The target is a methylamine utilization protein from a Candidatus Rokubacteria bacterium, possibly just one domain of it, and the binder is a nanobody of 125 residues.

Target sequence: MTERIARLAALVPFGLLGLLQPAAAQDCKTTHEVEITFQGARGFKPRELHVRVGDCVRWVNETHIEHSAVAVDRSFHTGTLMPGSANVIKFDTPGDVPYTCGPHPPMVGKIVVEP

Starting nanobody: QVQLVESGGGVVQTGDSLMLSCTVSGHTSSNSLYGWFRQTPRKQREFVAAIVVSVDITIYGNSVKGRFTVSRDNAKNMVYLRMNSLKPEDTAVYFCAVIEPDYSSYSYGWGNYYWGQGTQVTVSS

This is the structural model for those sequences.
């Protein structure tokens, strides 16, 4: 249970490199994209996106106002997406993940994570 | 303030159907999302279903998809959850919820959740 942590700790104090994720966002098998195109229930494009375990999703805010994508079960949060900005979330657990926009709850989407 | 009152809970048997109702009163934003959650002792609240009234879009959790139907009557300010093919694992306190806009730029807003008092559903073997 210790060989990976111990090897990281051998290079630096334990806990420092252990806190540096192995670039989980850089370790995406495939990165899919959801565009945020306007404020409205169909503003996430596509609204339902199918991915596989280990894939990532990049939300791109193509509007002039703030948006976010936040899981209803609280399993992910993109953070606030300013106009023109994007963020990436990796999905490692199979299942349906409904989400909304924090400022705009009727903006809804769903990520379907397949094995 | 938004007030939510659930009704329709009770004790039923495996395979039965049940319909829950929620009266929504007080001021809600035109940009609100309405839904249902459930909770068993010692677990976090689990998402069940939500409805976007303006475009007739519904969303379901994996464990209830195909068995439960969420709907809303705008004229009566009511939200419903029809539960078919009930199983013992559906036993929980069911909460009606309204999710209001959350413009929190400092805390990465999750939406502002408002809850009813809950109604108990018990499904016997």

Every structure and binding outcome described here is computed, not measured. Numbering runs sequentially along each chain and follows no antibody scheme.

The starting design sits mostly on target loops. In CDR1, the binder's Asn31 touches target Pro106, and Leu33 touches target Pro105 and Val108. CDR2 covers target Ala41, Arg42, Arg47, Pro98, Pro106 and Val108. CDR3 stretches from the target's Gly102, Pro103 and Pro105 to the patch around its Val70 and His77. The framework also takes part: Phe37 and Phe47 meet target Val72, while Asn62 and Lys65 engage target Asp96. Each variant is built on the running best and compared with it.

Q: How does W110Q rate as a modification to the nanobody's binding?

A: Neutral, most likely. In CDR3, Trp110 lies against target Val70, Arg74, Phe76 and His77, whereas the smaller, polar glutamine reaches only Val70 and His77. The binder's Gly109 trades its backbone hydrogen bond to target His77 for bonds to target Ser68 and Gly102, which may compensate. The starting design remains the running best.

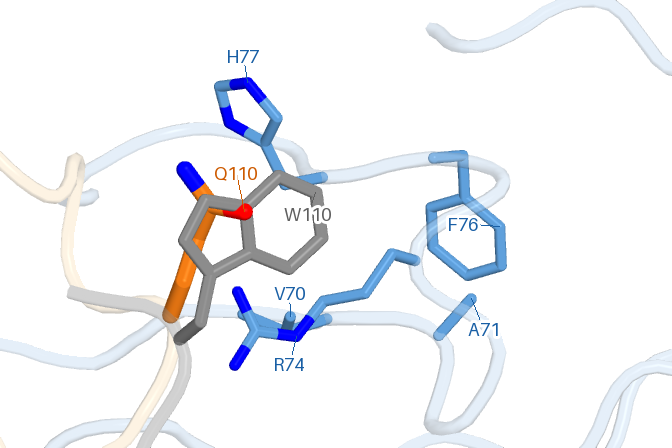
W110Q beside target Val70, Arg74, Phe76 and His77, with the old side chain gray, the new one orange and target residues blue. Throughout, dashed lines are the polar contacts of just the one model drawn; the description keeps to bonds found in a majority of the models.

Q: Would L33I likely compromise the binder's hold on the target?

A: Yes, severely, by prediction. Leu33 in CDR1 rests on target Pro105 and Val108, but with isoleucine no reliable binding arrangement emerges. The two are equally large and hydrophobic, so branching next to the backbone may be the difficulty. Leucine stays.

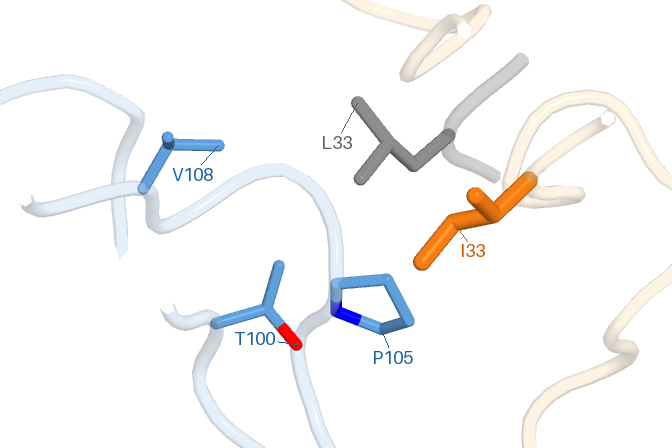
L33I with target Thr100, Pro105 and Val108.

Q: Is predicted binding worse or better with D102F?

A: Better. Both residues make a backbone hydrogen bond from CDR3 to the backbone of target Gly102, but phenylalanine also packs against that glycine. A flat, uncharged ring plausibly suits this surface better than a carboxylate. Although the binder's Phe37 leaves target Val72, this variant becomes the running best.

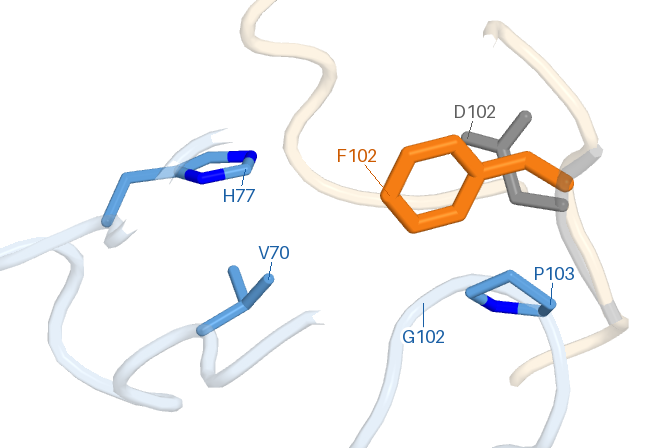
D102F with target Val70, His77, Gly102 and Pro103.

Q: How does S104D rate for binding?

A: Harmful, most likely. Ser104 in CDR3 only grazes target Thr80, and aspartate finds no lasting partner. Elsewhere, the binder's Asn31 loses target Pro106 while its Ile57 gains target Ala41. These small shifts do not clearly explain the decline, and the variant is set aside.

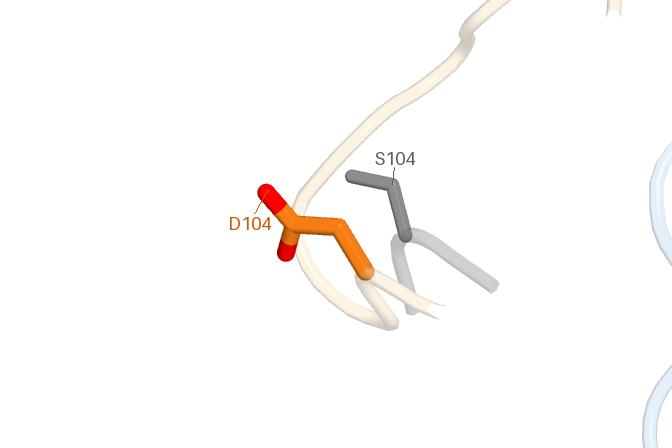
S104D, with no target residue near enough to be drawn.

Q: Would I59M/S104D likely weaken the hold on the target?

A: Unlikely; the hold would probably tighten. Ile59 in CDR2 touches target Pro98 and Val108, while the longer, flexible methionine spans target Val72, Pro98 and Thr100. Asp104 again lacks a steady contact. Since S104D alone scores worse, the gain appears to come from methionine fitting this largely nonpolar surface. Both substitutions enter the running best.

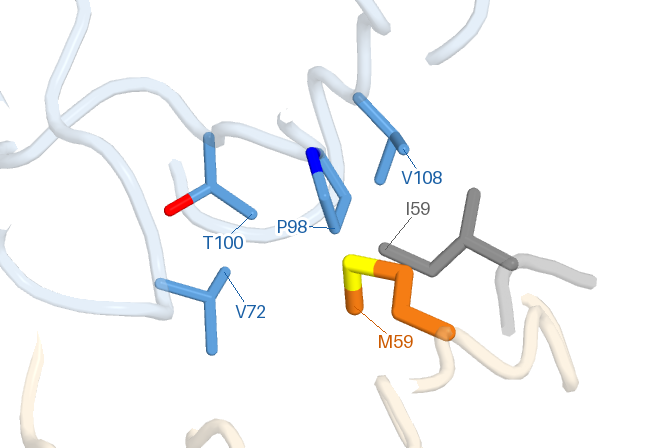
I59M with target Val72, Pro98, Thr100 and Val108.

Q: Is binding expected to be worse or better with N31D?

A: Much worse. Asn31 in CDR1 leans on target Pro106, whereas aspartate just brushes Pro105 and Pro106. The binder's Tyr108 also exchanges a backbone hydrogen bond to target His77 for packing. Prolines offer nothing to balance a negative charge, which may explain the penalty. Asparagine is kept.

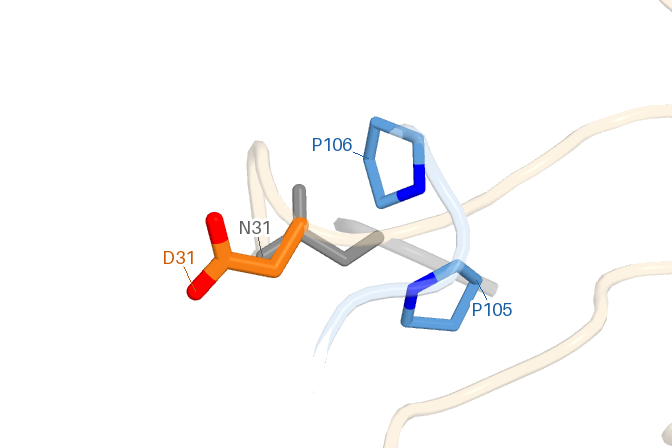
N31D with target Pro105 and Pro106.

Q: What is the likely effect of P101Y on binding?

A: Very harmful, by prediction. Pro101 in CDR3 sits on target Pro105. Tyrosine keeps that contact and adds target Gly102, but the binder's neighboring Phe102 loses both its backbone bond to Gly102 and its contact with target Val70. Proline's rigid ring probably shapes the loop for that bond, and it is retained.

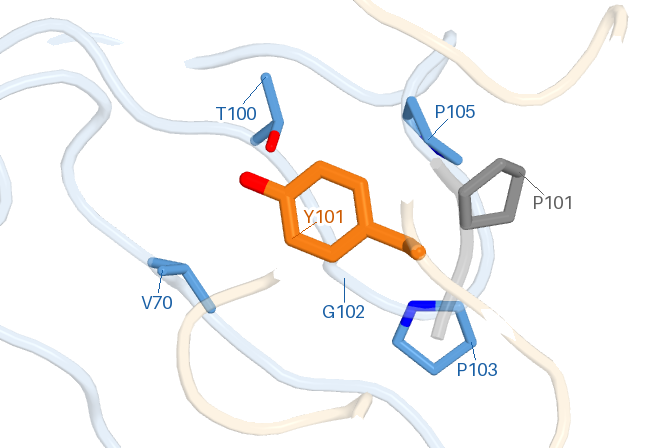
P101Y with target Val70, Gly102, Pro103 and Pro105.

Q: Would V52L be expected to loosen the binder's hold?

A: Yes, greatly. At this CDR2 position, valine and leucine both touch target Pro106. With leucine, however, the binder's Val55, Met59 and Phe102 lose target Pro106, Thr100 and Val70, respectively. The longer side chain may prop the surfaces apart. The running best is unchanged.

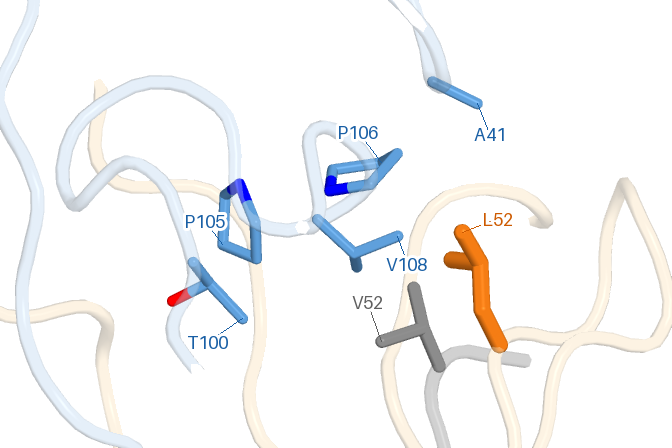
V52L with target Pro105, Pro106 and Val108.

Q: Does the prediction make binding worse or better with F102V?

A: Far worse. Valine preserves the backbone bond from CDR3 to target Gly102 but gives up the ring's packing on target Val70 and Gly102. Hydrophobicity alone seems insufficient, perhaps because a short, branched side chain cannot cover the same surface. Phenylalanine stays.

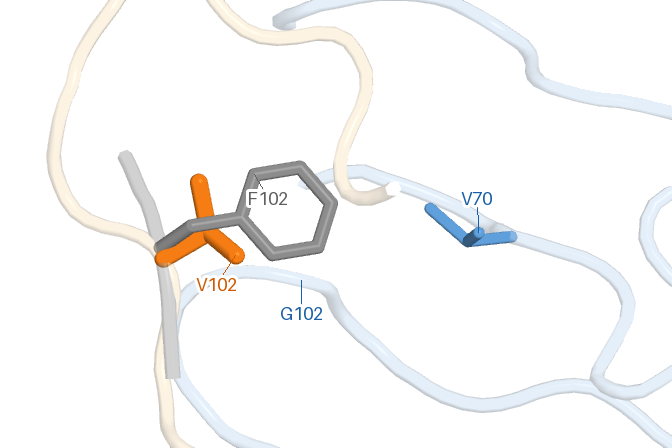
F102V with target Val70 and Gly102.

Q: How does G109Y rate as a change to binding?

A: Very harmful, most likely. Gly109 in CDR3 lightly touches target Val70 and His77. Tyrosine packs on His77, but the whole nanobody shifts, and its Leu33, Phe47 and Val55 lose target Val72, Asp73 and Pro106, respectively. The loop may need glycine's small size or backbone freedom. The substitution is dropped.

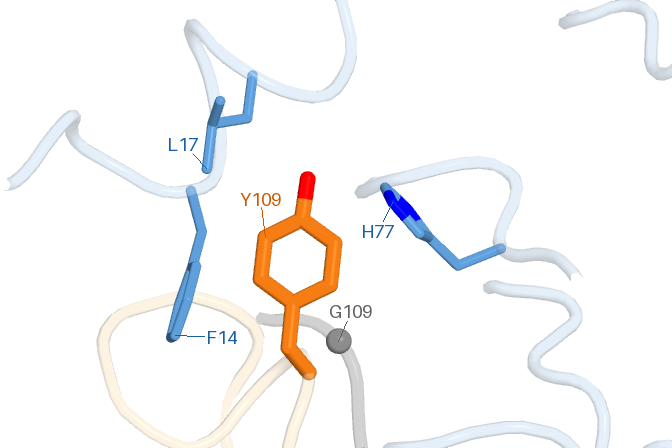
G109Y with target Phe14, Leu17 and His77.

Q: Would F102D likely compromise the hold?

A: Yes, it probably would. Restoring the original aspartate in CDR3 keeps the backbone bond to target Gly102 but removes the packing on target Val70 and Gly102. This supports a role for the ring itself, although the contacts do not explain why valine fares even worse. Phe102 remains.

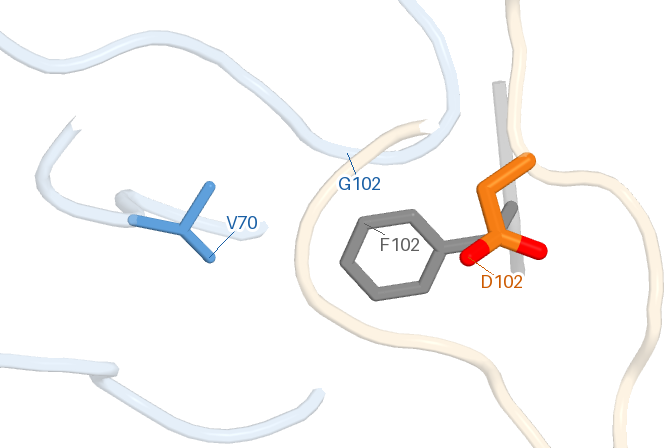
F102D with target Val70 and Gly102.

Q: Is modelled binding worse or better with L33I/P101V?

A: Much worse. In CDR1, Leu33 now touches target Val72, while isoleucine meets target Thr100 and Pro105 instead. In CDR3, Val101 adds target Gly102 to proline's contact with Pro105, yet the binder's Phe102 loses its backbone bond, as it does with Tyr101. Either substitution could be responsible, and neither is kept.

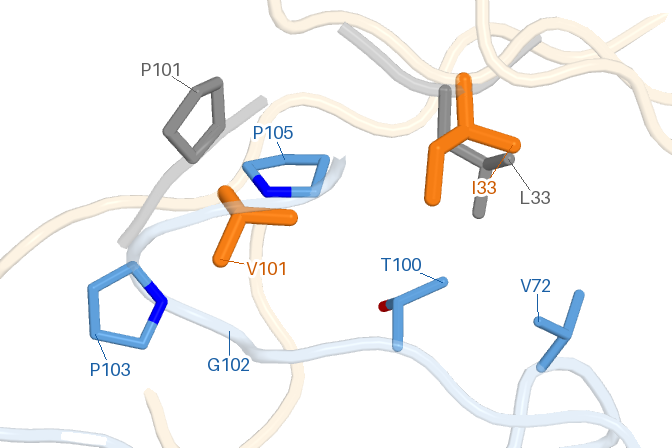
L33I/P101V with target Val72, Thr100, Gly102 and Pro105.

Q: How does V52P rate for binding to the target?

A: Beneficial, most likely. Like valine, proline in CDR2 rests on target Pro106. The binder's Lys65 gains packing on target Asp96, and its Tyr108 on target His77 and Thr78, although some contacts with target Val70 and Val72 disappear. A compact ring may preserve the fit while steadying the loop. This is the new running best.

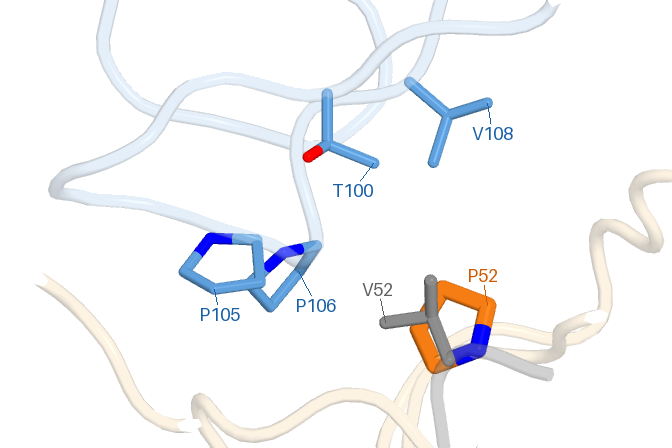
V52P with target Pro105, Pro106 and Val108.

Q: With Pro52 in place, would P101Y likely weaken the hold?

A: Yes, the predicted loss is large. Pro101 in CDR3 now lies on target Pro103 and Pro105, while tyrosine reaches target Val70, Gly102 and Pro105. The nanobody shifts, its Phe102 again loses the backbone bond, and its Tyr108 leaves target His77 and Thr78. Loop shape seems to outweigh added side-chain contact, so Pro101 stays.

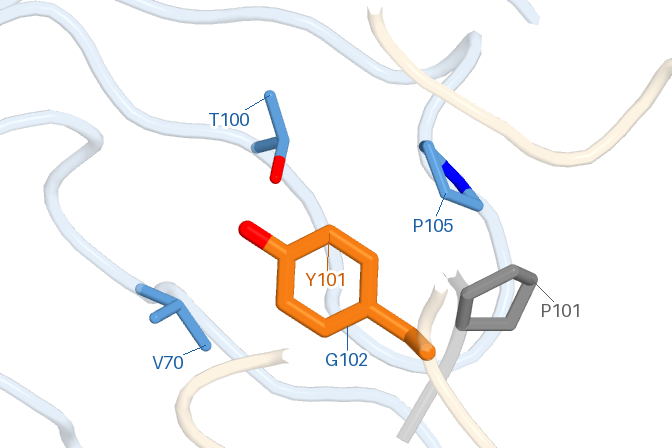
P101Y with target Val70, Gly102 and Pro105, the old binder laid onto the new pose.

Q: Is predicted binding worse or better with P52G?

A: Far worse. Glycine gives up this CDR2 position's contact with target Pro106, and the framework's Asn62 loses target Gly95 and its hydrogen bond to the backbone of target Asp96. Taken with leucine's result, this suggests a space that needs filling, but only by something compact. Proline is retained.

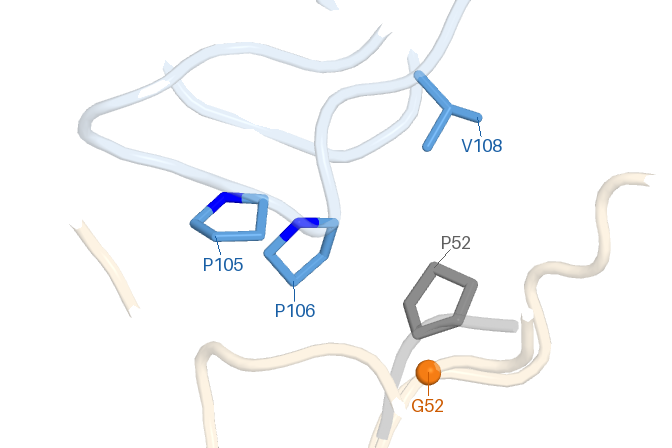
P52G with target Pro105, Pro106 and Val108.

Q: How does D104Y/Y113R rate as a modification to binding?

A: Neutral, most likely. Both positions lie in CDR3. Asp104 now makes a backbone hydrogen bond to target Thr80, which tyrosine merely skims. Arg113 keeps Tyr113's packing on target Arg74 and adds a hydrogen bond to the backbone of target Val72, but brings a positive charge close to Arg74's own. Gains and losses may cancel, and the running best stands.

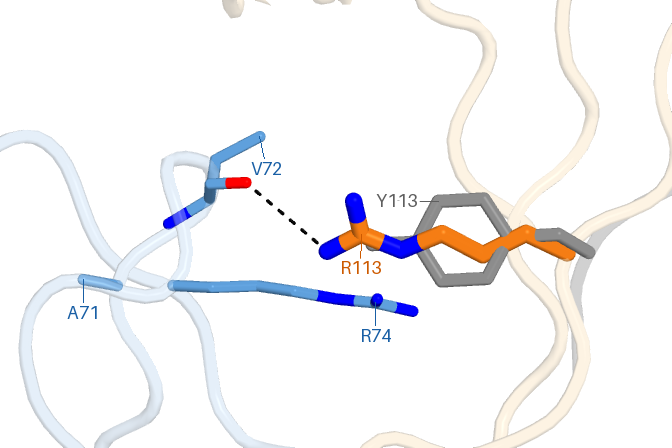
Y113R with target Ala71, Val72 and Arg74.

Q: Would L33F be expected to compromise the hold?

A: Yes, badly. Leu33 in CDR1 now makes only glancing contact with target Thr100 and Pro105, yet phenylalanine leaves the nanobody without a dependable placement. Together with the isoleucine result, this suggests that leucine's particular shape matters even where it touches little. It stays.

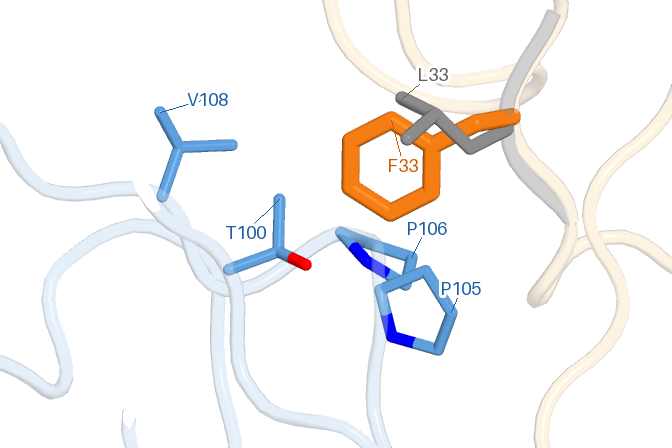
L33F laid onto the earlier design's pose, with target Thr100, Pro105, Pro106 and Val108.

Q: On the current running best, is computed binding worse or better with N31D?

A: Worse. Both asparagine and aspartate in CDR1 only brush target Pro105 and Pro106, and the binder's Phe102 even regains target Val70. The contacts do not account for the decline, though an unpartnered charge would fit both tests of this substitution. Asn31 remains.

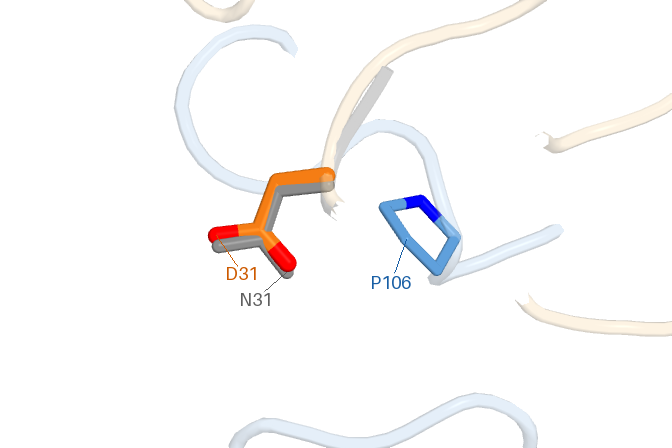
N31D with target Pro106.

Q: How does N31Y/L33K rate for binding?

A: Very harmful, most likely. The original CDR1 residues sit lightly against target Thr100, Pro105 and Pro106, and with the replacements no trustworthy complex is predicted. Tyrosine adds bulk and lysine adds charge beside a largely nonpolar surface, but their effects cannot be separated. Neither is carried forward.

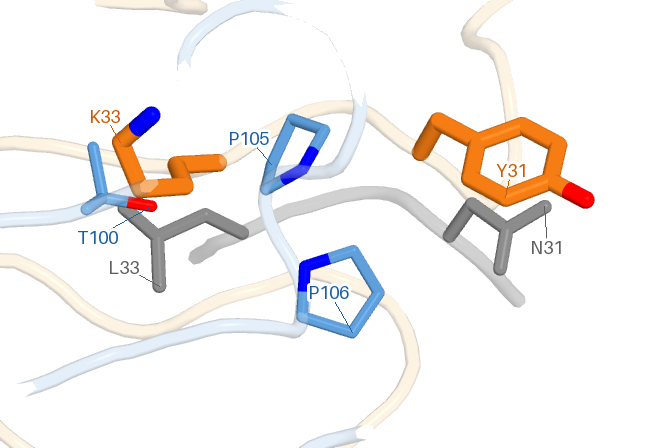
N31Y/L33K with target Thr100, Pro105 and Pro106.

The best design overall carries V52P/I59M/D102F/S104D. It is predicted to bind far better than the starting design, and its interface is modelled with confidence.

Final nanobody: QVQLVESGGGVVQTGDSLMLSCTVSGHTSSNSLYGWFRQTPRKQREFVAAIPVSVDITMYGNSVKGRFTVSRDNAKNMVYLRMNSLKPEDTAVYFCAVIEPFYDSYSYGWGNYYWGQGTQVTVSS

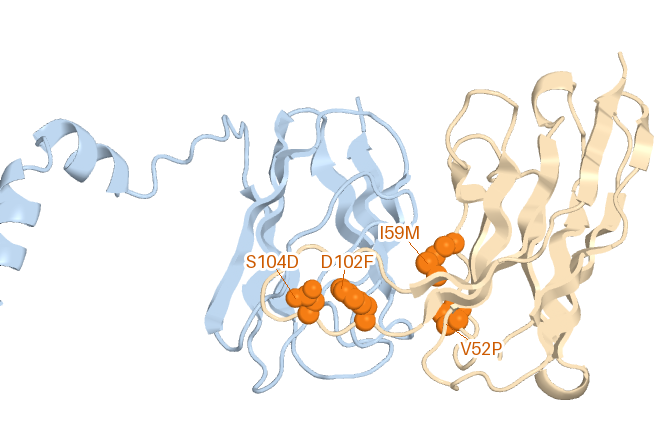
The whole final complex, with the target pale blue, the binder pale orange and side chains that differ from the start shown as orange spheres.

Against this target, the predictions favor closely fitted, uncharged side chains along the proline-rich surface. In CDR2, that means a compact proline at binder position 52 against target Pro106, and a flexible methionine at 59 across target Pro98, Thr100 and Val108. In CDR3, they favor Pro101 against target Pro103 and Pro105, followed by the aromatic Phe102, whose backbone bonds to target Gly102. Every replacement tried at 101 loses that bond.

Around target His77, the favored design keeps the binder's Tyr108, Gly109 and Trp110, though glutamine serves about as well at 110. The framework's Phe47 covers target Val72 and Asp73, while Asn62 and Lys65 supply a hydrogen bond and a salt bridge to target Asp96; these framework positions are untested. Asp104 is carried along without evidence that it helps.

The predictions argue against a negative charge at binder position 31, any tested replacement of Leu33, leucine or glycine at 52, valine or aspartate at 102, and tyrosine at 101 or 109. They favor a side chain that fits while leaving its neighbors' contacts and the loop's backbone bonds intact over one that simply touches more of the target.